Biochemist: The target is the multiple antibiotic resistance protein MarA from Eubacteriales: MTVLLLIFWAMLLRFHENDIESILTKDSTGNSVTEILNYLNRHYQSVTLREAAKHFGYSTFHFSTLIKESTGRTFLQIIRDIKLNQACHALRETSLSNLAICELVGYESPEHFIRTFKKTYGMTPDEYRKKNRE

The starting minibinder is: SPDEELYRRVARKIIKRFPPENRHLARELIELFEFLLKNDPELFRIAARVFEEVLEEFRGLSPFIVYLIFKVQFREAMRRELRRRRRRRHHH

This is the structural model for those sequences.
Amino acid sequence: MTVLLLIFWAMLLRFHENDIESILTKDSTGNSVTEILNYLNRHYQSVTLREAAKHFGYSTFHFSTLIKESTGRTFLQIIRDIKLNQACHALRETSLSNLAICELVGYESPEHFIRTFKKTYGMTPDEYRKKNRE
Amino acid sequence: SPDEELYRRVARKIIKRFPPENRHLARELIELFEFLLKNDPELFRIAARVFEEVLEEFRGLSPFIVYLIFKVQFREAMRRELRRRRRRRHHH
């Protein structure tokens, strides 16, 4: 049962099957990764991989590996997702313009923001706001 | 049953905490809890406890970050439980 359970939720949570042995034998790093994720949530607008790794005293290689192994996502994927989620929150809860929201979440290009938003949510920021005003 | 009541409580919290842009994460969590309830009630209870603790402790964070913290902390809690089960088997 244990191996089957790990396979199921690894597929659901994007863990690789070869991670089962890692789960059974690895020492805990959960508190460190929790602190890292909290830090990324506070600094997502401008933080780089190098800056985050330095803040926690890791090489960039070790930091990248730790994040990917622990969360199933790369540093850049996490940052992108935080930015887009905060943009969704702002679209629902404020009357800020799409340009202002783009700047707020740390995108330098409105074109890139709109394209990435649409790719991720299947609609533009304007469409999202209209759908969620009601 | 107590486990079914716990599941319903956790499912309501998932629906409440994960807005439309995070619906896919909510679906993943619901599927995980349903799988655990059916297949490993002890891990189900551990997952539910970890989830509720994460929601309480990280009340102000984005749903996406809460989801990632839950994954990390449940992975660690599961590791401890699986090691405990292995030690119990060797002890017997």

How does it sit?

Structural biologist: The binder's helix 4 lays F64, I65, L68, I69 and V72 across a patch including target V33, T34, L37, I78 and I82. Its helix 2 meets target L5, F8 and W9, and its E21 pairs with target R92. All structures and binding outcomes here are computed predictions, not measurements.

Biochemist: Binder E31 grazes target L12, and S62 grazes target N41. How does E31V with S62N compare?

Structural biologist: It probably outperforms the start and becomes the current lead. V31 brushes target F8 and L12, while N62 brushes N41, I82, N85 and Q86. The longer amide may suit that polar rim, though either substitution could be responsible.

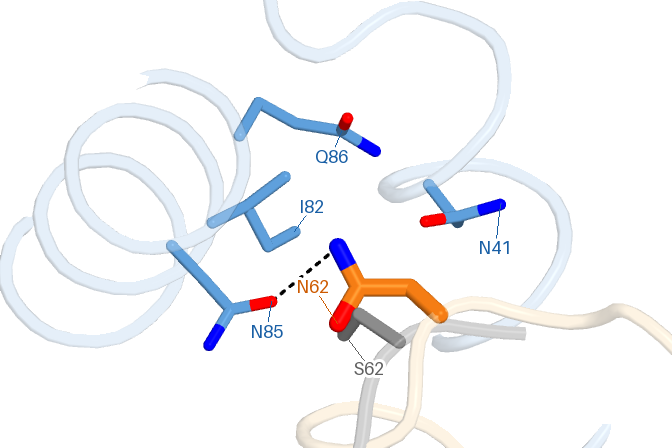
S62N near target N41, I82, N85 and Q86, with the old side chain gray, the new orange and target residues blue. The close-ups each come from a single predicted structure, whose polar contacts are dashed; a bond that most other predictions lack is treated as absent in the text.

Biochemist: F58 rests on target T34, and F74 on target W9. Would F58H with F74Y hold more firmly?

Structural biologist: No, about as firmly in the model, so the current lead stays. The pose shifts, H58 only skims target T34 and N38, and Y74 hydrogen-bonds to the target's L6 backbone. Gains and losses may cancel.

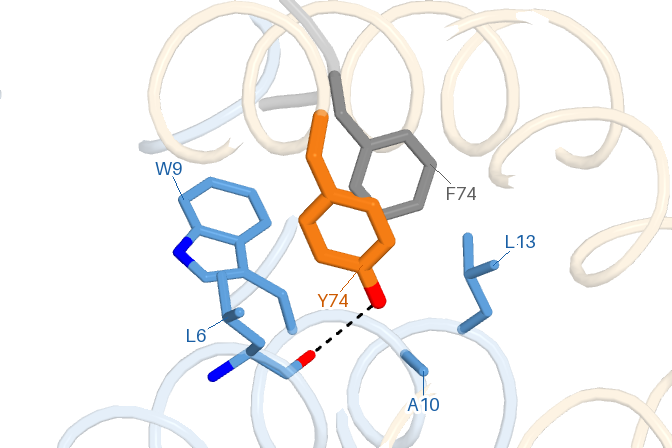
F74Y with target L6, W9, A10 and L13.

Biochemist: E28 forms a salt bridge with target R14, and V31 brushes F8 and L12. Do E28W and V31I improve binding?

Structural biologist: No, predicted binding is far worse. W28 meets target L12 and I31 meets F8, but the bridge goes, and binder L68 leaves target R73. The added hydrophobic bulk apparently cannot compensate.

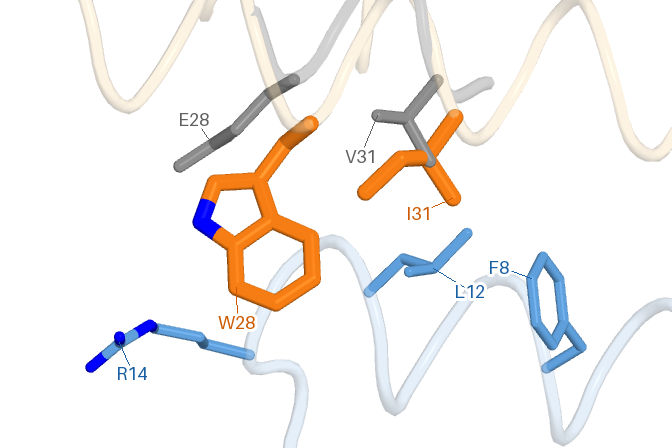
E28W and V31I with target F8, L12 and R14.

Biochemist: N62 skims the target's rim around N85, and F74 rests on its W9. Do N62K and F74T leave binding unchanged?

Structural biologist: No, computed binding falls sharply. No reliable pose emerges, so neither substitution can be singled out.

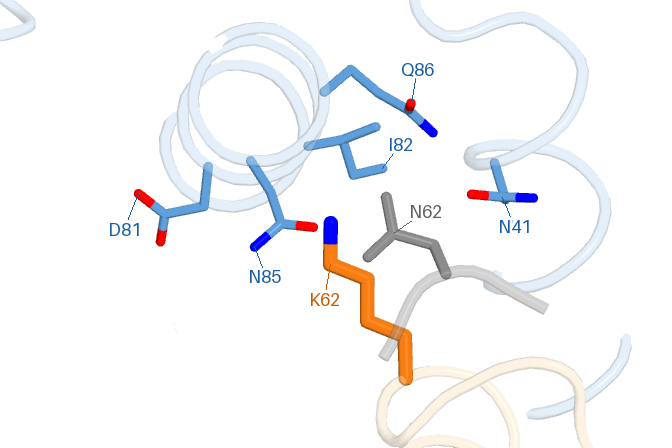
N62K laid onto the earlier pose, near target N41, I82, N85 and Q86.

Biochemist: F35 covers target L5 and F8, and Q73 hydrogen-bonds to target T34. Your verdict on F35I with Q73K?

Structural biologist: Looser, by prediction. I35 keeps only target F8, K73 merely grazes T34, and binder L68 leaves target R73. The lost hydrogen bond and reduced packing could both matter.

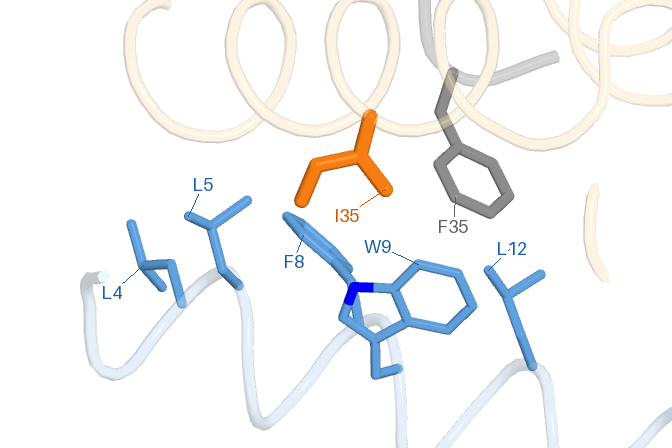
F35I with target L5, F8 and W9.

Biochemist: L32 sits against target W9 and L12, and F35 against L5 and F8. Is binding lost with L32M and F35M?

Structural biologist: No, it is predicted to be preserved, and the current lead stands. M32 has no lasting contact, but M35 reaches target F8 and W9, so flexible methionine may cover for both.

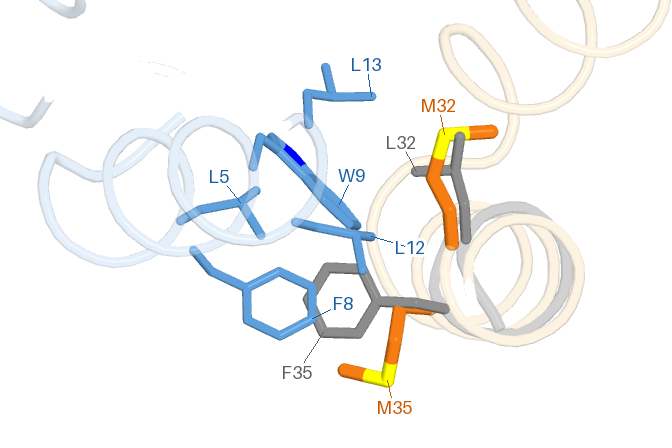
F35M and L32M with target L5, F8, W9 and L12.

Biochemist: D40 touches target L5, while F64 spans target R73, I78, D81 and I82. How do D40I and F64L compare?

Structural biologist: They probably match the current lead, which stays. I40 loses contact and L64 keeps only target D81, suggesting the aromatic ring is dispensable.

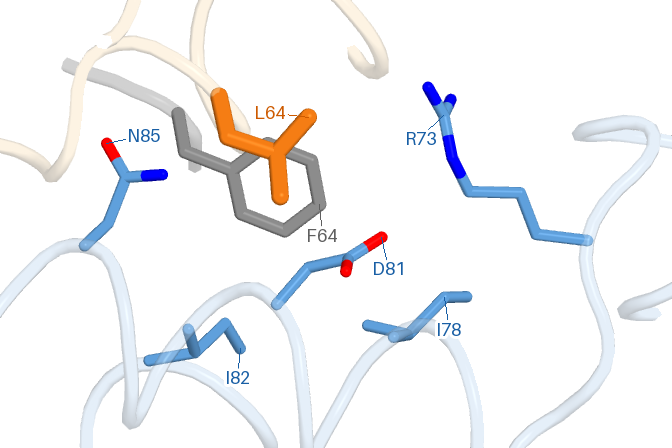
F64L with target R73, I78, D81 and I82.

Biochemist: L36 now has no steady contact, and F58 rests on target T34. Would L36Y with F58A grip more firmly?

Structural biologist: No, less firmly in the model. Neither new residue engages the target, and binder V72 loses target S70. Since histidine was tolerated at 58, alanine may be too small, though Y36 could contribute.

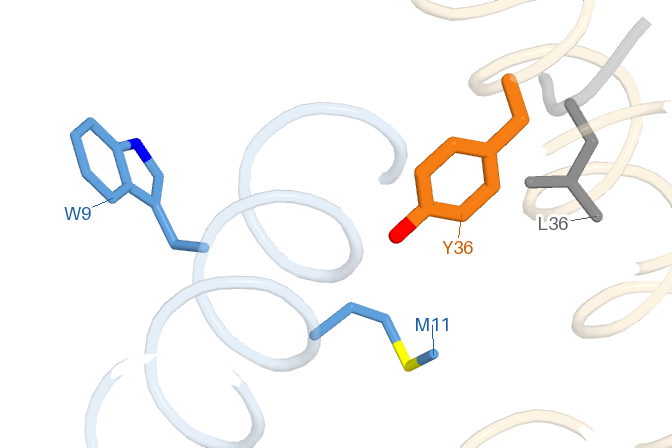
L36Y with target W9 and M11.

Biochemist: V31 brushes target F8 and L12, L61 brushes N38 and N41, and F64 spans R73, I78, D81 and I82. Do V31E, L61Y and F64I help?

Structural biologist: Yes, predicted binding rises greatly, making this mutant the current lead. The pose shifts and the restored E31 has no steady contact. Y61 lies against target N38 and N41, hydrogen-bonding to N38, and I64 fits against D81, I82 and N85. Binder N62 gains hydrogen bonds to target N41 and the I82 backbone. Tyrosine's flat ring and hydroxyl plausibly suit those amides, but the credit is shared.

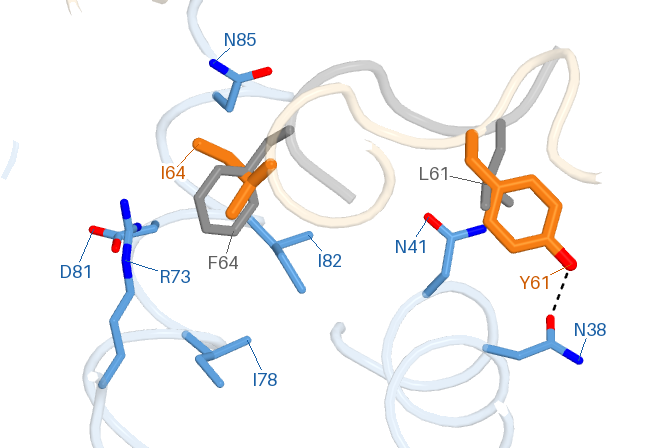
F64I and L61Y with target N38, N41, D81, I82 and N85.

Biochemist: K71 touches target F15 and bonds to the T71 backbone; R75 bonds to the target backbone at E69 and S70. Do K71R and R75I leave binding unchanged?

Structural biologist: Yes, essentially unchanged by prediction, so neither is kept. In a shifted pose, R71 retains the backbone bond and I75 loses contact. R75's bonds seem expendable.

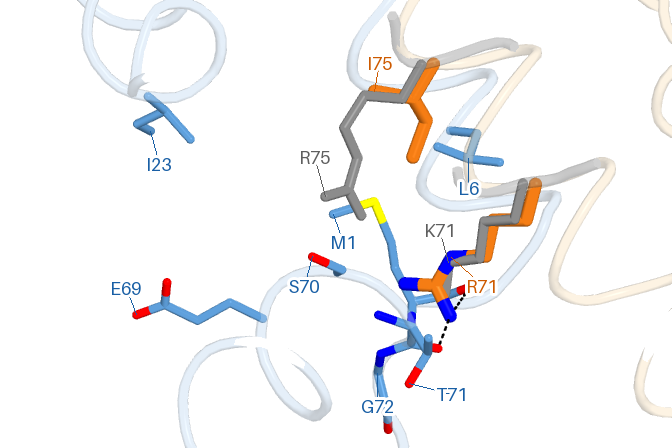
K71R and R75I with target E69, S70 and T71.

Biochemist: Y61 engages target N38 and N41, and I65 nestles among L37, N41 and I82. Tighter, looser or the same with Y61K and I65R?

Structural biologist: Predicted to be much looser, with no dependable pose. Putting a charge against target L37 and I82 is probably costly, and the tyrosine is gone too.

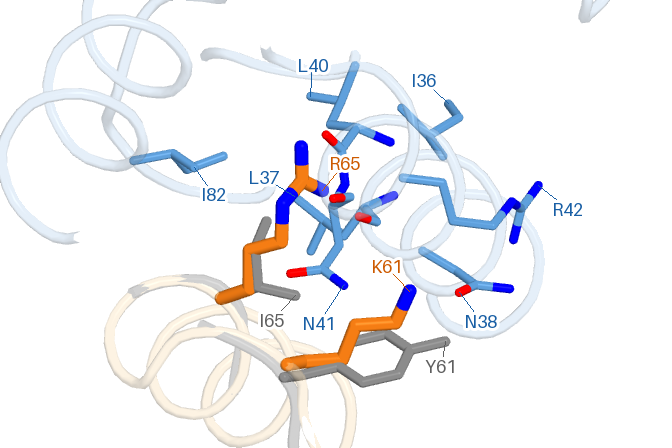
I65R and Y61K laid onto the earlier pose, near target L37, N38, N41 and I82.

Biochemist: Neither D40 nor R85 of the binder holds a steady contact. Is binding lost with D40P and R85K?

Structural biologist: Yes, computed binding declines, and the pose is different. Neither new residue engages the target, so contacts don't explain it; proline might distort the loop.

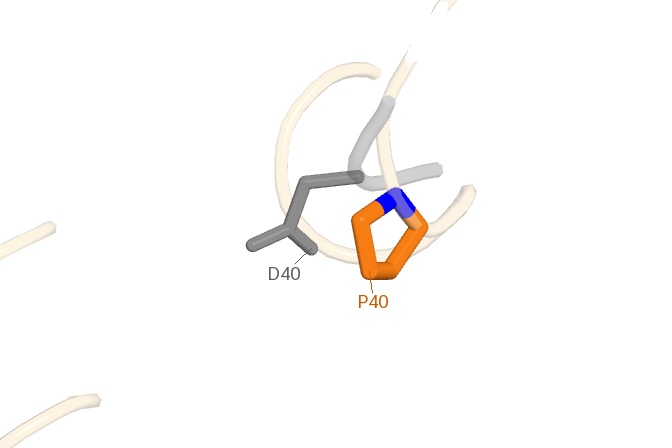
D40P, with the old binder laid onto the new pose and no target residue close enough to draw.

Biochemist: L32 now lacks steady contact, and Y61 holds target N38 and N41. How do L32F and Y61K compare?

Structural biologist: They probably underperform the current lead by a wide margin. F32 gains target W9 and L13, but K61 only skims the asparagines, and binder N62 loses its bond to target N41. Removing the ring may loosen the whole loop.

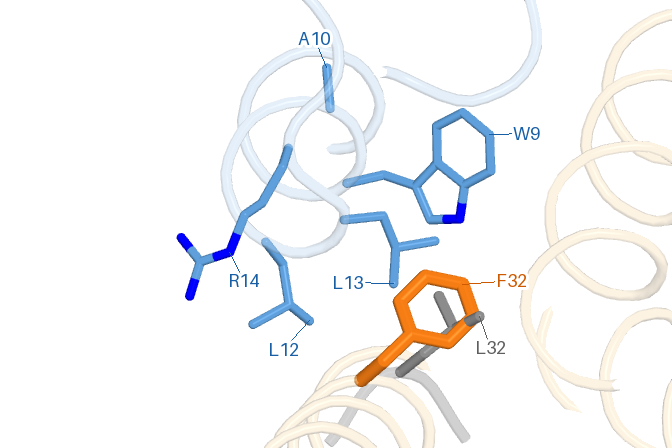
L32F with target W9, L12 and L13.

Biochemist: L25 grazes target R73, and R75 bonds to the target's E69 and S70 backbone. Would L25E with R75A hold more firmly?

Structural biologist: Yes, more firmly in the model, and this becomes the current lead. The pose shifts, E25 forms a salt bridge with target R73, and A75 brushes L12, while binder E76 leaves target S28. The charge pair is the likelier cause, though it isn't isolated.

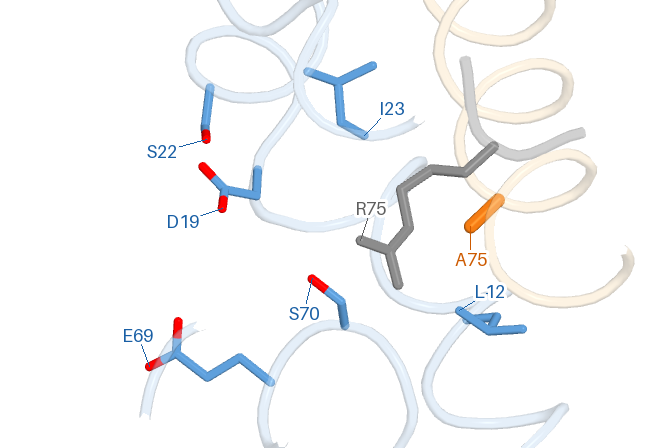
R75A with target L12, E69 and S70.

Biochemist: I64 fits against target D81, I82 and N85, and V72 against G30, V33 and S70. Do I64R and V72A improve binding?

Structural biologist: No, it is expected to be far worse. In a shifted pose, R64 pairs with target D81 but approaches the positive R73, whose bridge to binder E25 disappears. A72 keeps only target V33. Repulsion and lost packing probably combine.

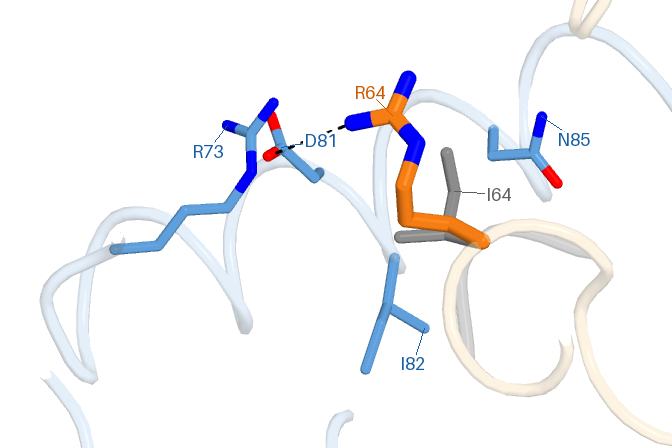
I64R with target R73, D81, I82 and N85.

Biochemist: E21 touches target C88 and pairs with R92, E31 touches L5, and I69 covers T34 and L37. Is binding unchanged with E21L, E31V and I69E?

Structural biologist: No, predicted binding drops steeply and the pose moves. L21 trades the bridge for packing against target Y121, M123 and Y128, and V31 meets F8 and L12. E69 bonds to target T34, but binder Y61 and Q73 lose their hydrogen bonds. A carboxylate beside target L37 likely fits poorly.

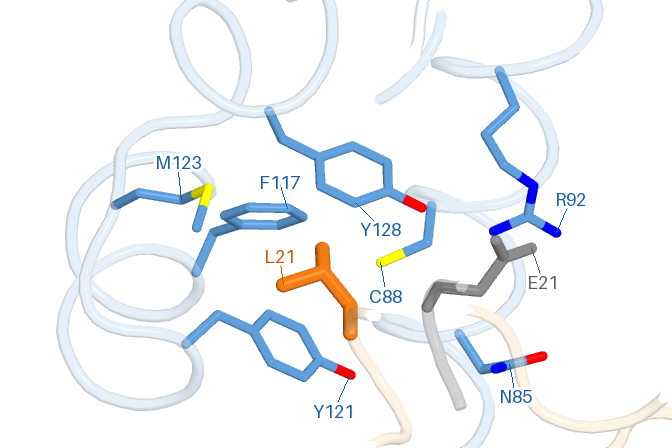
E21L with target C88, R92, Y121, M123 and Y128.

Biochemist: N22 bonds to target N85, E28 touches L5, and Y61 holds N38 and N41. Your verdict on N22Q, E28K and Y61A?

Structural biologist: Looser, the model says. Q22 keeps the bond, K28 meets target L12, and A61 merely grazes N41. The missing tyrosine is again a suspect.

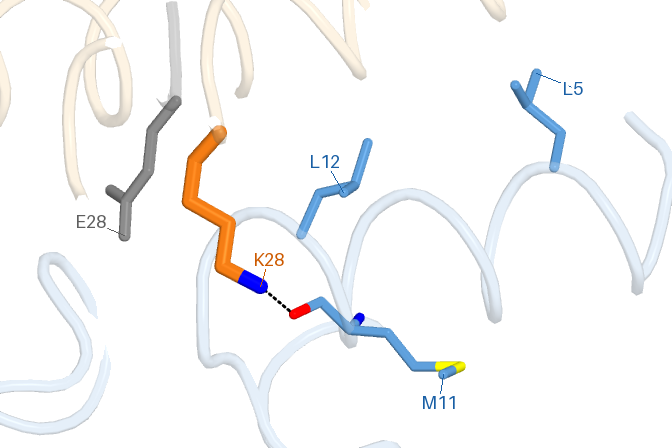
E28K with target L5, M11 and L12.

Biochemist: E31 touches target L5, Y67 grazes R73, and R83 rests on L24. Is binding lost with E31P, Y67I and R83I?

Structural biologist: Yes, computed binding declines. All three lose contact, the pose shifts, and binder K71 gives up its backbone bond and nears target R73. Proline may also disrupt helix 2.

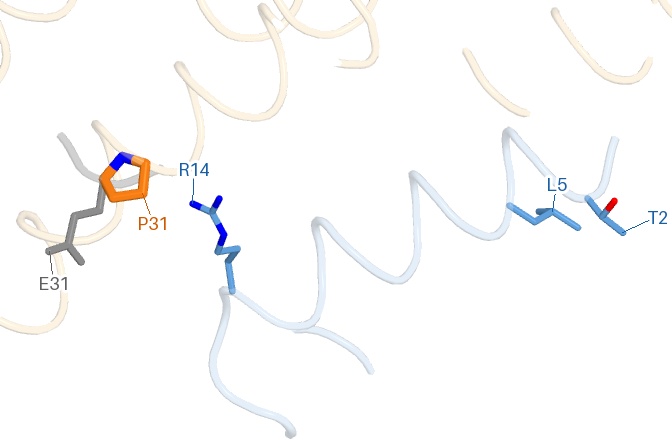
E31P with target T2, L5 and R14.

Biochemist: L32 touches target W9, Y61 holds N38 and N41, and N62 bonds to N41 and I82. How do L32F, Y61K and N62S compare?

Structural biologist: They probably underperform the current lead. F32 meets target F8 and M11, and S62 keeps the N41 bond but loses I82. K61 does bond to target N38, hinting that this bond alone cannot replace tyrosine.

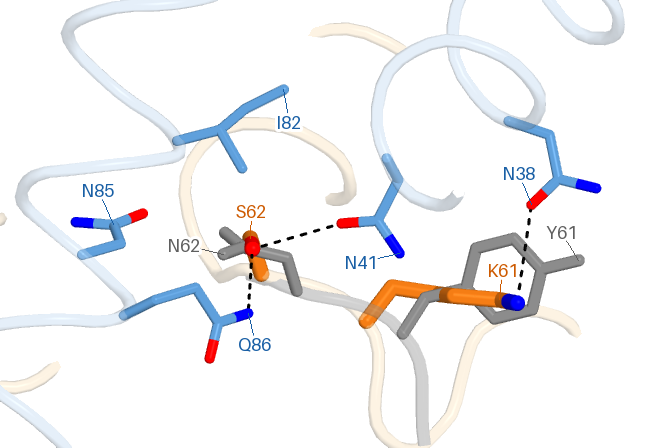
N62S and Y61K with target N38, N41, I82 and N85.

Biochemist: Which design is best overall?

Structural biologist: The one carrying L25E, L61Y, S62N, F64I and R75A, with a confidently modelled interface and predicted binding far above the start's: SPDEELYRRVARKIIKRFPPENRHEARELIELFEFLLKNDPELFRIAARVFEEVLEEFRGYNPIIVYLIFKVQFAEAMRRELRRRRRRRHHH

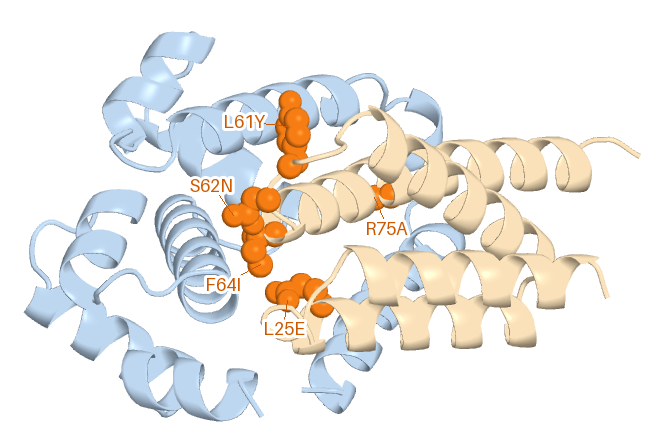
The final complex, target pale blue and binder pale orange, with side chains that differ from the start as orange spheres.

Biochemist: What does this target want from a binder?

Structural biologist: The predictions favor hydrophobic side chains at binder positions 64, 65, 68, 69 and 72, covering the patch around target V33, L37, I78 and I82. At its polar edge, they favor binder Y61 and N62 against target N38, N41 and the I82 backbone, and binder Q73 against target T34. Glutamates at 21 and 25 complement target R92 and R73, while position 75 tolerates losing its arginine.

They disfavor charges at 64, 65 and 69, lysine or alanine at 61, shrinking 72, and proline at 31 or 40. Every mutant changes several residues, so each single-position preference remains an inference.